User: This site on a bacterial plasmid stabilization system protein is mostly helical, with greasy side chains lying among charged ones. How does a nanobody cover the first kind while accommodating the second?

The target is: MVIKYKPKFERELKTIFDFIAKDSLSRAREFRNELIAKIERTAQTPLICRKSINFDDESIRDLIFKSYVIPYAIENGAIYVLGIYKANEWQA

The starting nanobody is: QVQLVESGGGLVQPGGRLRLSCAASGFTFSSAIMQWYRQSPGTERELVAAINDDGDFTDYGDSVKGRFTISRDNAKTTVYLEMNSLKPEDTATYYCSADLLVGDYWGRGTQVTVSS

Predicted complex (target, then binder):
């Protein structure tokens, strides 16, 4: 399944990355690599996880990674990674 | 095609200086974290230095901290390693690496030999 990273996700990830990189660039790189691996595994999950009953946003799912939420959409055989935020900080 | 081409290696005496360059093409250089690794025969590759996409954050291996400086020029799509106060234990093949959101890429390496 093709994975597409939206510009909002890239910008939000950079903000988190740079915050971690103040302490350690190596730790920031590990965080990013682990996150990308989790997204890639999620993209290989059977289509069952994309079903949401009777909601306007049923095509949008939340991947949880550590203390972060990664909303993604499933459309036309692709996964669109929309953003990344800590709980209580989400903005569409 | 992604290409990373290292240059500037060679033979230098202890206490000497070298400047390595890595010319990059085939990807969005300004989005990559750039790295230098080194490897001696019989050892694992070790991180020498890393620099983030816009150059604000760097990291260095403990054995080179204070002697080596990583820098980048995004307009020339090139990353550098300034090596000062070279020691025999710095002898290794030095590899340029690009760490992207998707994929890791590696150069072929340049040899640095520190010897009398």
């Amino acid at each position: 399944m093709v994975i597409k990273y939206k510009p909002k996700f890239e910008r939000e990830l950079k903000t988190i990355f740079d915050f971690i990189a103040k302490d350690s660039l190596s730790r920031a790189r590990e965080f990013r690599n682990e996150l990308i691996a989790k997204i890639e595994r999620t993209a290989q999950t059977p289509l069952i996880c994309r079903k949401s009953i009777n909601f306007d946003d049923e095509s949008i799912r939340d991947l949880i990674f550590k203390s972060y939420v990664i909303p993604y959409a499933i459309e036309n055989g692709a996964i669109y990674v929309l953003g990344i935020y800590k709980a209580n900080e989400w903005q569409a | 095609q992604v290409q990373l081409v290292e240059s500037g290696g060679g033979l230098v005496q202890p206490g000497g200086r070298l400047r390595l360059s890595c010319a990059a093409s085939g990807f969005t250089f300004s989005s990559a974290i750039m790295q230098w690794y080194r490897q001696s025969p019989g050892t694992e590759r070790e991180l020498v230095a890393a620099i983030n996409d816009d150059g604000d954050f760097t990291d260095y291996g403990d054995s080179v901290k204070g002697r080596f400086t990583i820098s980048r020029d995004n307009a020339k799509t090139t990353v550098y390693l300034e090596m000062n106060s070279l020691k025999p234990e710095d002898t290794a093949t030095y590899y340029c690496s690009a760490d992207l959101l998707v994929g890791d890429y590696w150069g072929r390496g340049t040899q640095v030999t520190v010897s009398s």

Advisor: Burying hydrocarbon is generally favorable, but burying a charge without a partner is costly, so each mutation has to be judged by its neighbors. Every structure and binding effect here is computed, not measured. Numbering runs sequentially along each chain, with no antibody scheme. Mutations are always in the binder, and each design is compared with the working design, the best so far.

User: Leucine in place of Phe57, in CDR2: good idea or bad idea for binding?

Advisor: Good idea; predicted affinity rises. Phenylalanine lies against the target's Asp18, Ala21 and Lys22, whereas leucine touches just Ala21. The target's Arg29 trades the binder's Ile33 and Asp99 for framework residues Tyr37 and Leu47, so the smaller side chain may let the nanobody settle differently. Leu57 enters the working design.

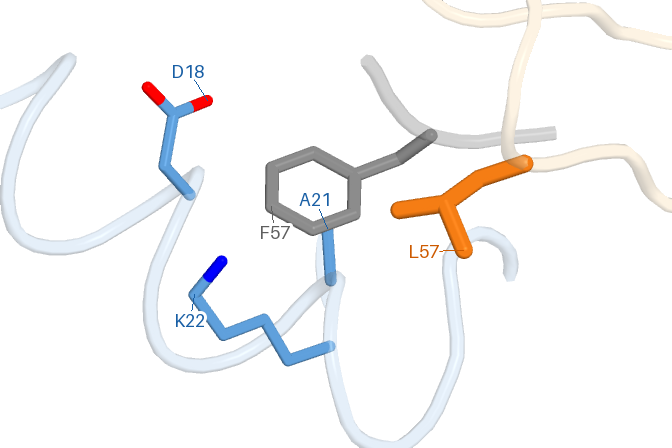
Leucine in place of Phe57 near target Asp18, Ala21 and Lys22, with the old side chain gray, the new one orange and target residues blue. In every panel, a dashed line is a polar contact in that particular model; the description keeps to bonds found in a majority of the models.

User: What's the binding outcome of methionine in place of Asp99, in CDR3?

Advisor: A predicted improvement. Aspartate forms a salt bridge with the target's Arg32, while methionine nestles against Phe17, Arg29 and Arg32. Arginine has a hydrocarbon stem, which probably suits this greasy neighbor. Arg32 also gains hydrogen bonds to the backbone of binder Leu100 and Gly103, and a salt bridge to Asp104. Met99 is carried forward.

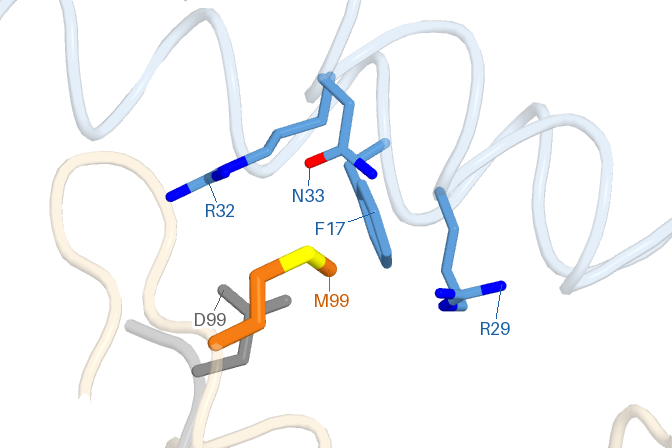
Methionine in place of Asp99, with target Phe17, Arg29, Arg32 and Asn33.

User: If we introduce isoleucine in place of Val102, should we expect the binder to improve?

Advisor: No, expect no meaningful change. Both of these branched side chains rest on the target's Tyr5, Phe9 and Glu10, and the extra carbon finds no new partner. CDR3 keeps Val102.

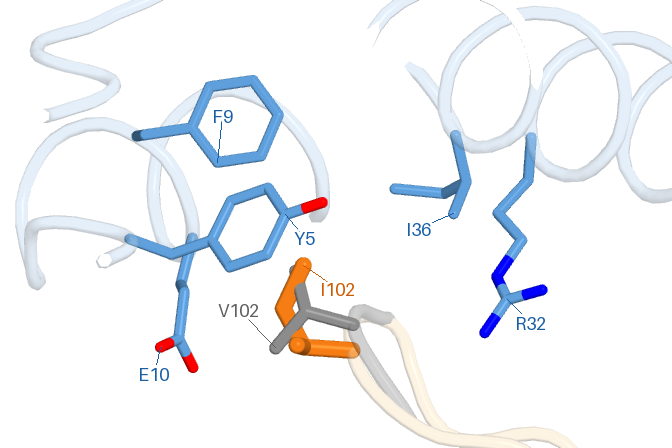
Isoleucine in place of Val102, with target Tyr5, Phe9, Glu10, Arg32 and Ile36.

User: Is phenylalanine in place of Met99 a good idea or a bad one?

Advisor: A bad one; predicted binding drops sharply. The ring meets the same target residues, Phe17, Arg29 and Arg32, while the binder's Asn52 loses target Leu25. Those contacts hardly explain so large a fall, though a rigid ring may fit poorly where methionine can bend.

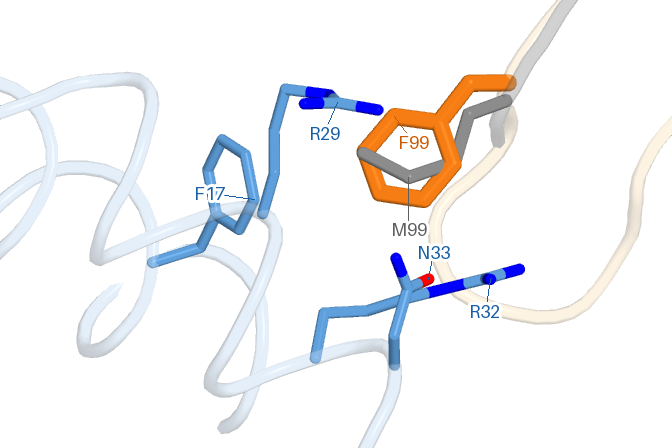
Phenylalanine in place of Met99, with target Phe17, Arg29, Arg32 and Asn33.

User: What comes of isoleucine in place of Met99?

Advisor: A predicted reduction. Isoleucine keeps the target's Arg32 but misses Phe17 and Arg29, and the backbone of binder Leu100 loses its hydrogen bond to Arg32. A shorter, branched side chain seems to lack methionine's reach.

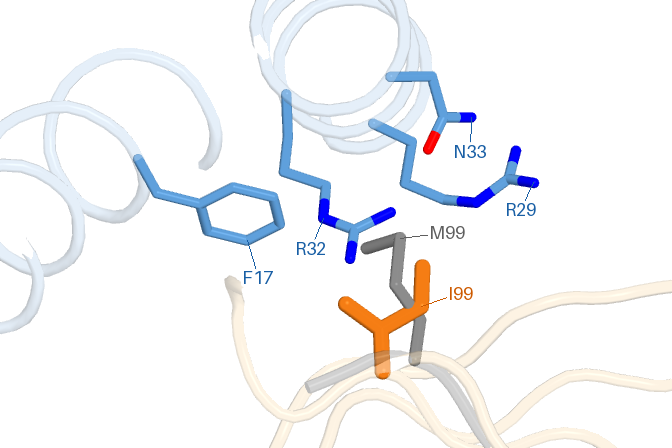
Isoleucine in place of Met99, with target Phe17, Arg29, Arg32 and Asn33.

User: With tryptophan in place of Met99, should we expect an improvement?

Advisor: No, expect a steep decline. Tryptophan touches the target's Arg29, Arg32 and Asn33 but leaves Phe17. Binder Asn52 loses target Leu25, and the Leu100 backbone bond to Arg32 goes too. Shape evidently matters here beyond greasiness, so Met99 stays.

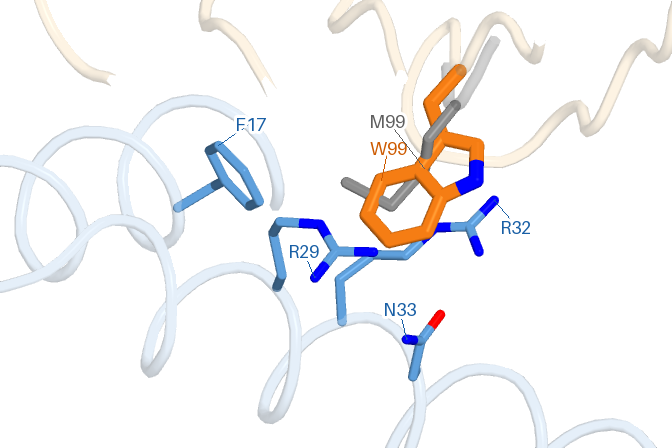
Tryptophan in place of Met99, with target Phe17, Arg29, Arg32 and Asn33.

User: Tryptophan in place of Met99, with asparagine in place of both Leu101 and Gly103: good idea or bad?

Advisor: Bad; predicted binding falls far, and no reliable bound arrangement emerges. In the working design, Leu101 covers the target's Leu13, Lys14 and Phe17, and the backbones at 101 and 103 hydrogen-bond to Arg32. Asparagine would offer less greasy cover, but tryptophan alone already does badly, so the asparagines' share is unknown.

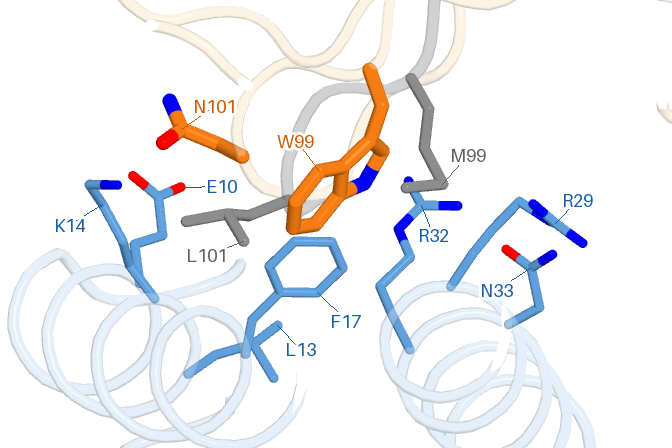
Tryptophan in place of Met99 and asparagine in place of Leu101, with target Glu10, Leu13, Lys14, Phe17, Arg29, Arg32 and Asn33.

User: What's the outcome of isoleucine in place of Leu57, plus glutamine in place of both Gly103 and Asp104?

Advisor: Weaker predicted binding. Leucine sits against the target's Ala21 and, in this comparison, Leu25, but isoleucine only grazes them. Gln103 preserves the backbone bond to target Arg32, while Gln104 gives up the salt bridge. Either loss could contribute, and none of these mutations is kept.

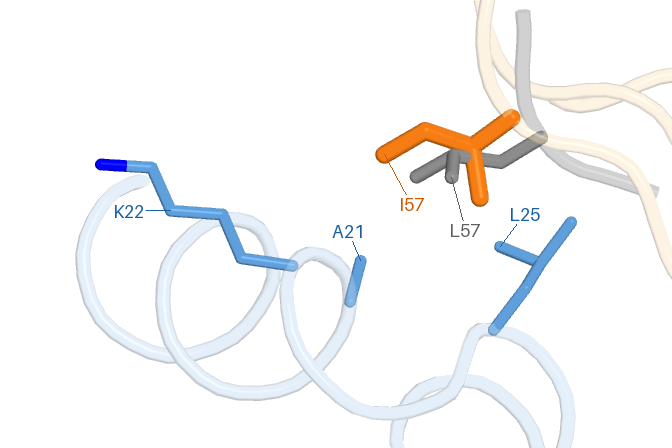
Isoleucine in place of Leu57, with target Ala21, Lys22 and Leu25.

User: Should we expect improvement from alanine in place of Asp54, glutamate in place of Asp59 and serine in place of Gly103?

Advisor: Yes, improvement is expected. In CDR2, neither residue at 54 holds a lasting target contact. Glu59 retains the salt bridge to target Arg29, lets go of Leu25 and adds a hydrogen bond to Ser26, perhaps through its longer reach. Ser103 keeps the backbone bond to Arg32. Meanwhile, binder Leu101 shifts from target Phe17 to Glu10, and binder Asp53 nears the like-charged target Asp18. The credit cannot be divided, and all three mutations join the working design.

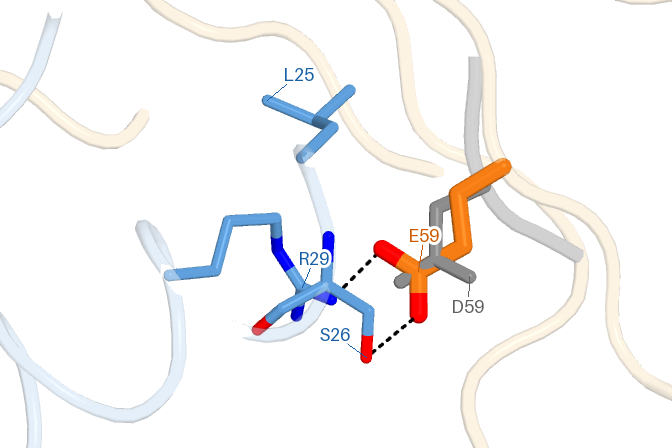
Glutamate in place of Asp59, with target Leu25, Ser26 and Arg29.

User: Isoleucine in place of Glu59: good idea or bad idea?

Advisor: Bad idea; predicted binding drops steeply, and the model cannot place the nanobody with confidence. Glutamate hydrogen-bonds to the target's Ser26 and pairs with Arg29. Isoleucine can do neither, which likely explains the loss.

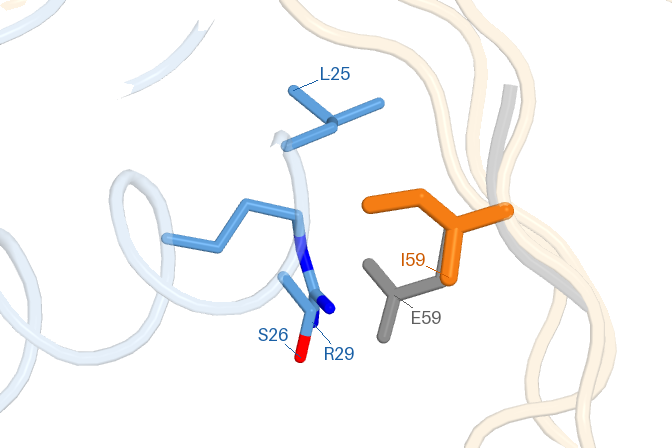
Isoleucine in place of Glu59, laid onto the working design's pose, with target Leu25, Ser26 and Arg29.

User: What does tyrosine in place of Ala50, in CDR2, do to binding?

Advisor: It lowers it, by prediction. Alanine touches the target's Arg29, and tyrosine adds Leu25. Binder Ile33 and Leu101 gain contacts too, but Leu47 loses Arg29 and Asp53 loses its salt bridge to target Lys14. The ring may be nudging the interface apart elsewhere, so Ala50 remains.

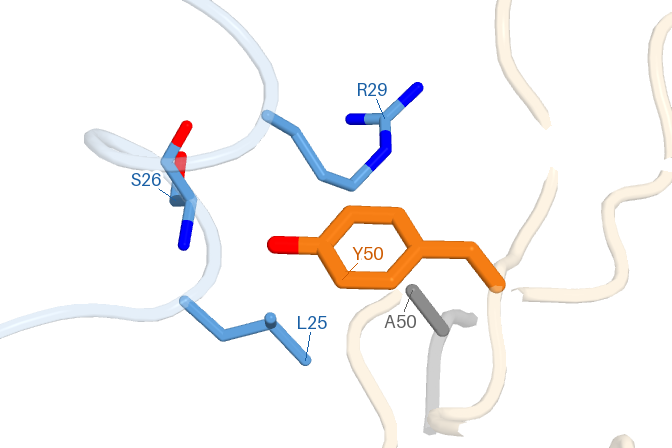
Tyrosine in place of Ala50, with target Leu25, Ser26 and Arg29.

User: If we introduce glutamine in place of Asn52, serine in place of Thr58 and glycine in place of Asp104, should the binder improve?

Advisor: No, expect a decline. Asn52 rests on the target's Leu25, which glutamine only brushes, and position 58 is marginal either way. Glycine forfeits the salt bridge to target Arg32, and binder Leu57 slips off target Ala21. Looser CDR2 packing is a plausible cause, though not an isolated one.

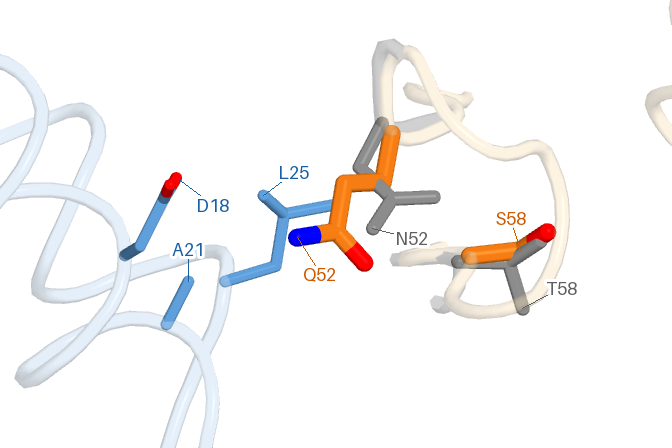
Glutamine in place of Asn52 and serine in place of Thr58, with target Asp18, Ala21 and Leu25.

User: Good idea or bad: tyrosine in place of Gln35, phenylalanine in place of Ile51 and glycine in place of Asp53?

Advisor: Bad; modelled binding drops. Gln35, in CDR1, hydrogen-bonds to the target's Arg29, whereas tyrosine leans on Arg29 and bonds to the backbone of target Leu25. Position 51 stays peripheral, and glycine abandons the salt bridge to target Lys14. Binder Tyr37, Leu47 and Ala50 all lose Arg29, and new contacts around Leu25 apparently fail to compensate.

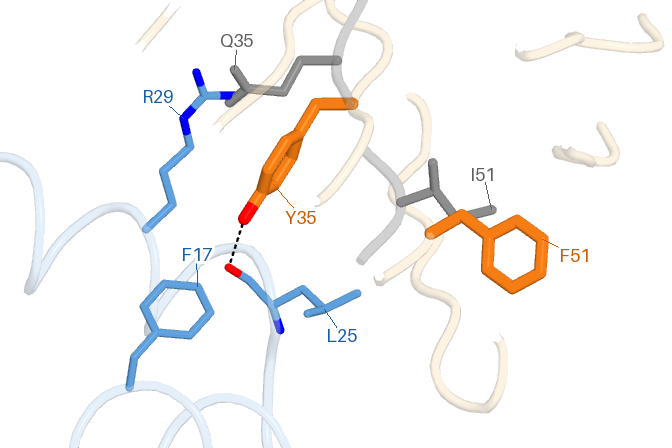
Tyrosine in place of Gln35 and phenylalanine in place of Ile51, with target Phe17, Leu25 and Arg29.

User: What's the binding outcome of arginine in place of Val102?

Advisor: A predicted reduction. Arginine keeps the target's Tyr5 and gains a salt bridge to Glu10, but loses Phe9. Valine and isoleucine both reach that ring, suggesting that covering it is worth more than the charge pair.

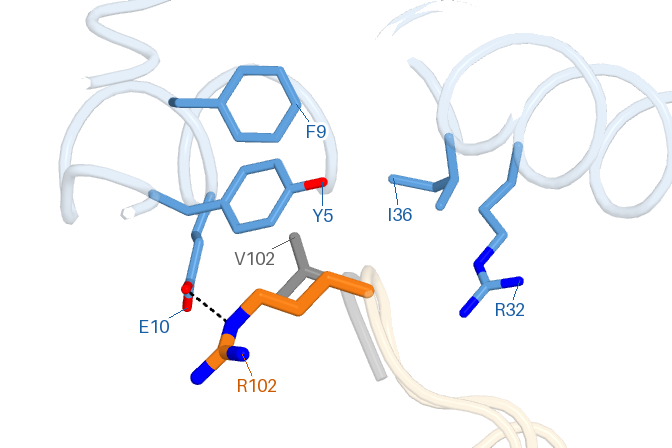
Arginine in place of Val102, with target Tyr5, Phe9, Glu10, Arg32 and Ile36.

User: Would asparagine in place of Asp104 be expected to help?

Advisor: No, predicted binding holds steady. The salt bridge to the target's Arg32 becomes a hydrogen bond, and binder Glu59 picks up target Leu25. A neutral polar partner seems sufficient here, but with no gain, Asp104 stays.

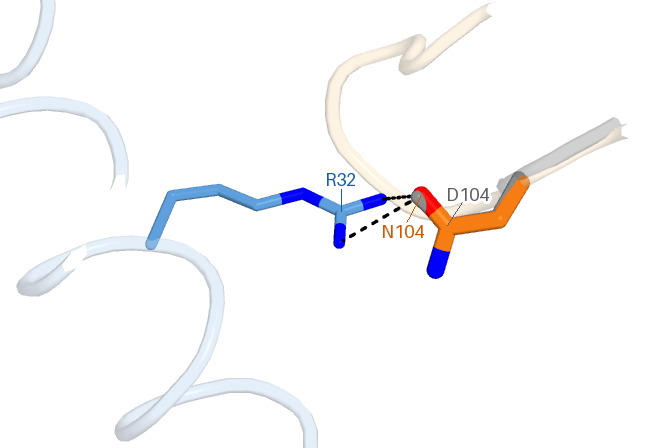
Asparagine in place of Asp104, with target Arg32.

User: Valine in place of both Leu57 and Leu101, with tyrosine in place of Glu59: good idea or bad?

Advisor: Bad; predicted binding falls sharply, with no dependable docking. The mutations shorten the side chains that meet target Ala21 and the Glu10, Leu13 and Lys14 patch, and remove an acid from beside Arg29. That echoes the result with isoleucine at 59, but the valines may also contribute.

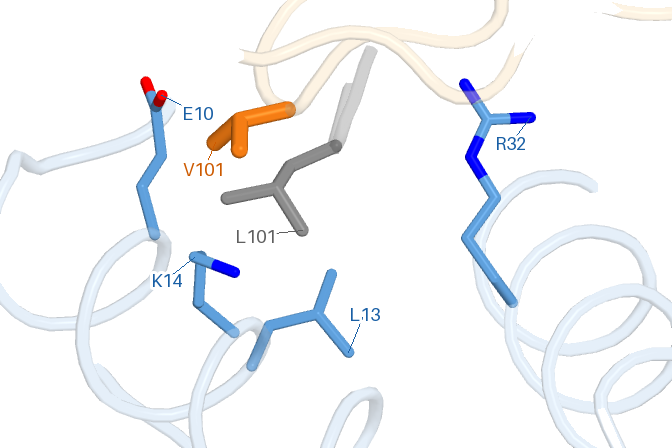
Valine in place of Leu101, laid onto the working design's pose, with target Glu10, Leu13, Lys14 and Arg32.

User: What results from aspartate in place of both Ile33 and Glu59, with glycine in place of Ser103?

Advisor: A predicted reduction. Asp33, in CDR1, still touches the target's Phe17, but puts a charge against a greasy ring. Asp59 keeps the Arg29 salt bridge and trades Ser26 for Leu25, while Gly103 retains the backbone bond to Arg32. Binder Gln35 also loses its bond to Arg29. No single mutation can be blamed, and none is kept.

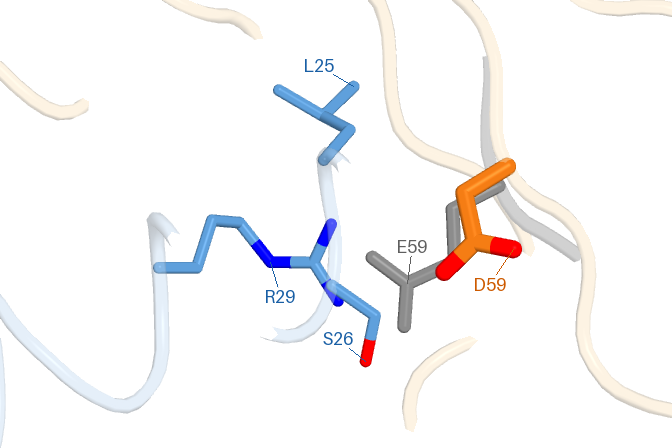
Aspartate in place of Glu59, with target Leu25, Ser26 and Arg29.

User: Which design comes out best, and what does this target want?

Advisor: The best carries Ala54, Leu57, Glu59, Met99 and Ser103. It is predicted to bind far better than the starting nanobody, with a confidently modelled interface.

Its sequence is: QVQLVESGGGLVQPGGRLRLSCAASGFTFSSAIMQWYRQSPGTERELVAAINDAGDLTEYGDSVKGRFTISRDNAKTTVYLEMNSLKPEDTATYYCSAMLLVSDYWGRGTQVTVSS

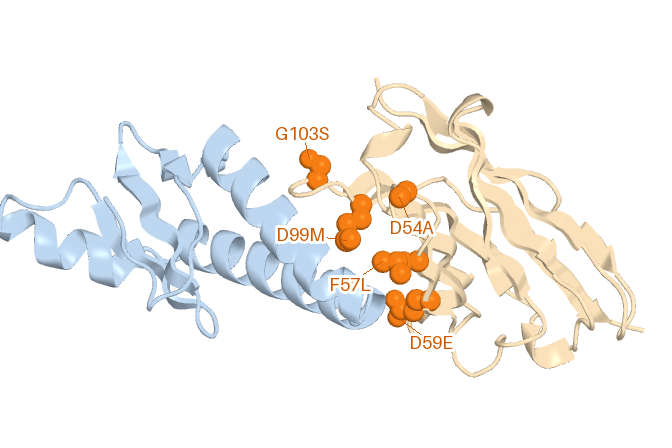
The whole final complex, with the target pale blue, the binder pale orange and side chains that differ from the start as orange spheres.

The predictions favor a binder built around the target's Arg29 and Arg32. Arg29 takes an acid at binder position 59, hydrogen bonds from Gln35 and Tyr37, and nonpolar contact from Leu47 and a small Ala50. Arg32 takes hydrogen bonds from the CDR3 backbone, plus aspartate or asparagine at 104. Flexible, unbranched methionine at 99 touches both arginines and target Phe17.

Around that core, they favor leucine at 57 against target Ala21, and valine or isoleucine at 102 over target Tyr5 and Phe9. Binder Ile33, Asn52, Asp53 and Leu101 also make contacts, but change only in combinations, so their individual needs are less certain. The predictions argue against rings at 50, 57 and 99, isoleucine at 59 or 99, aspartate at 99, and arginine at 102.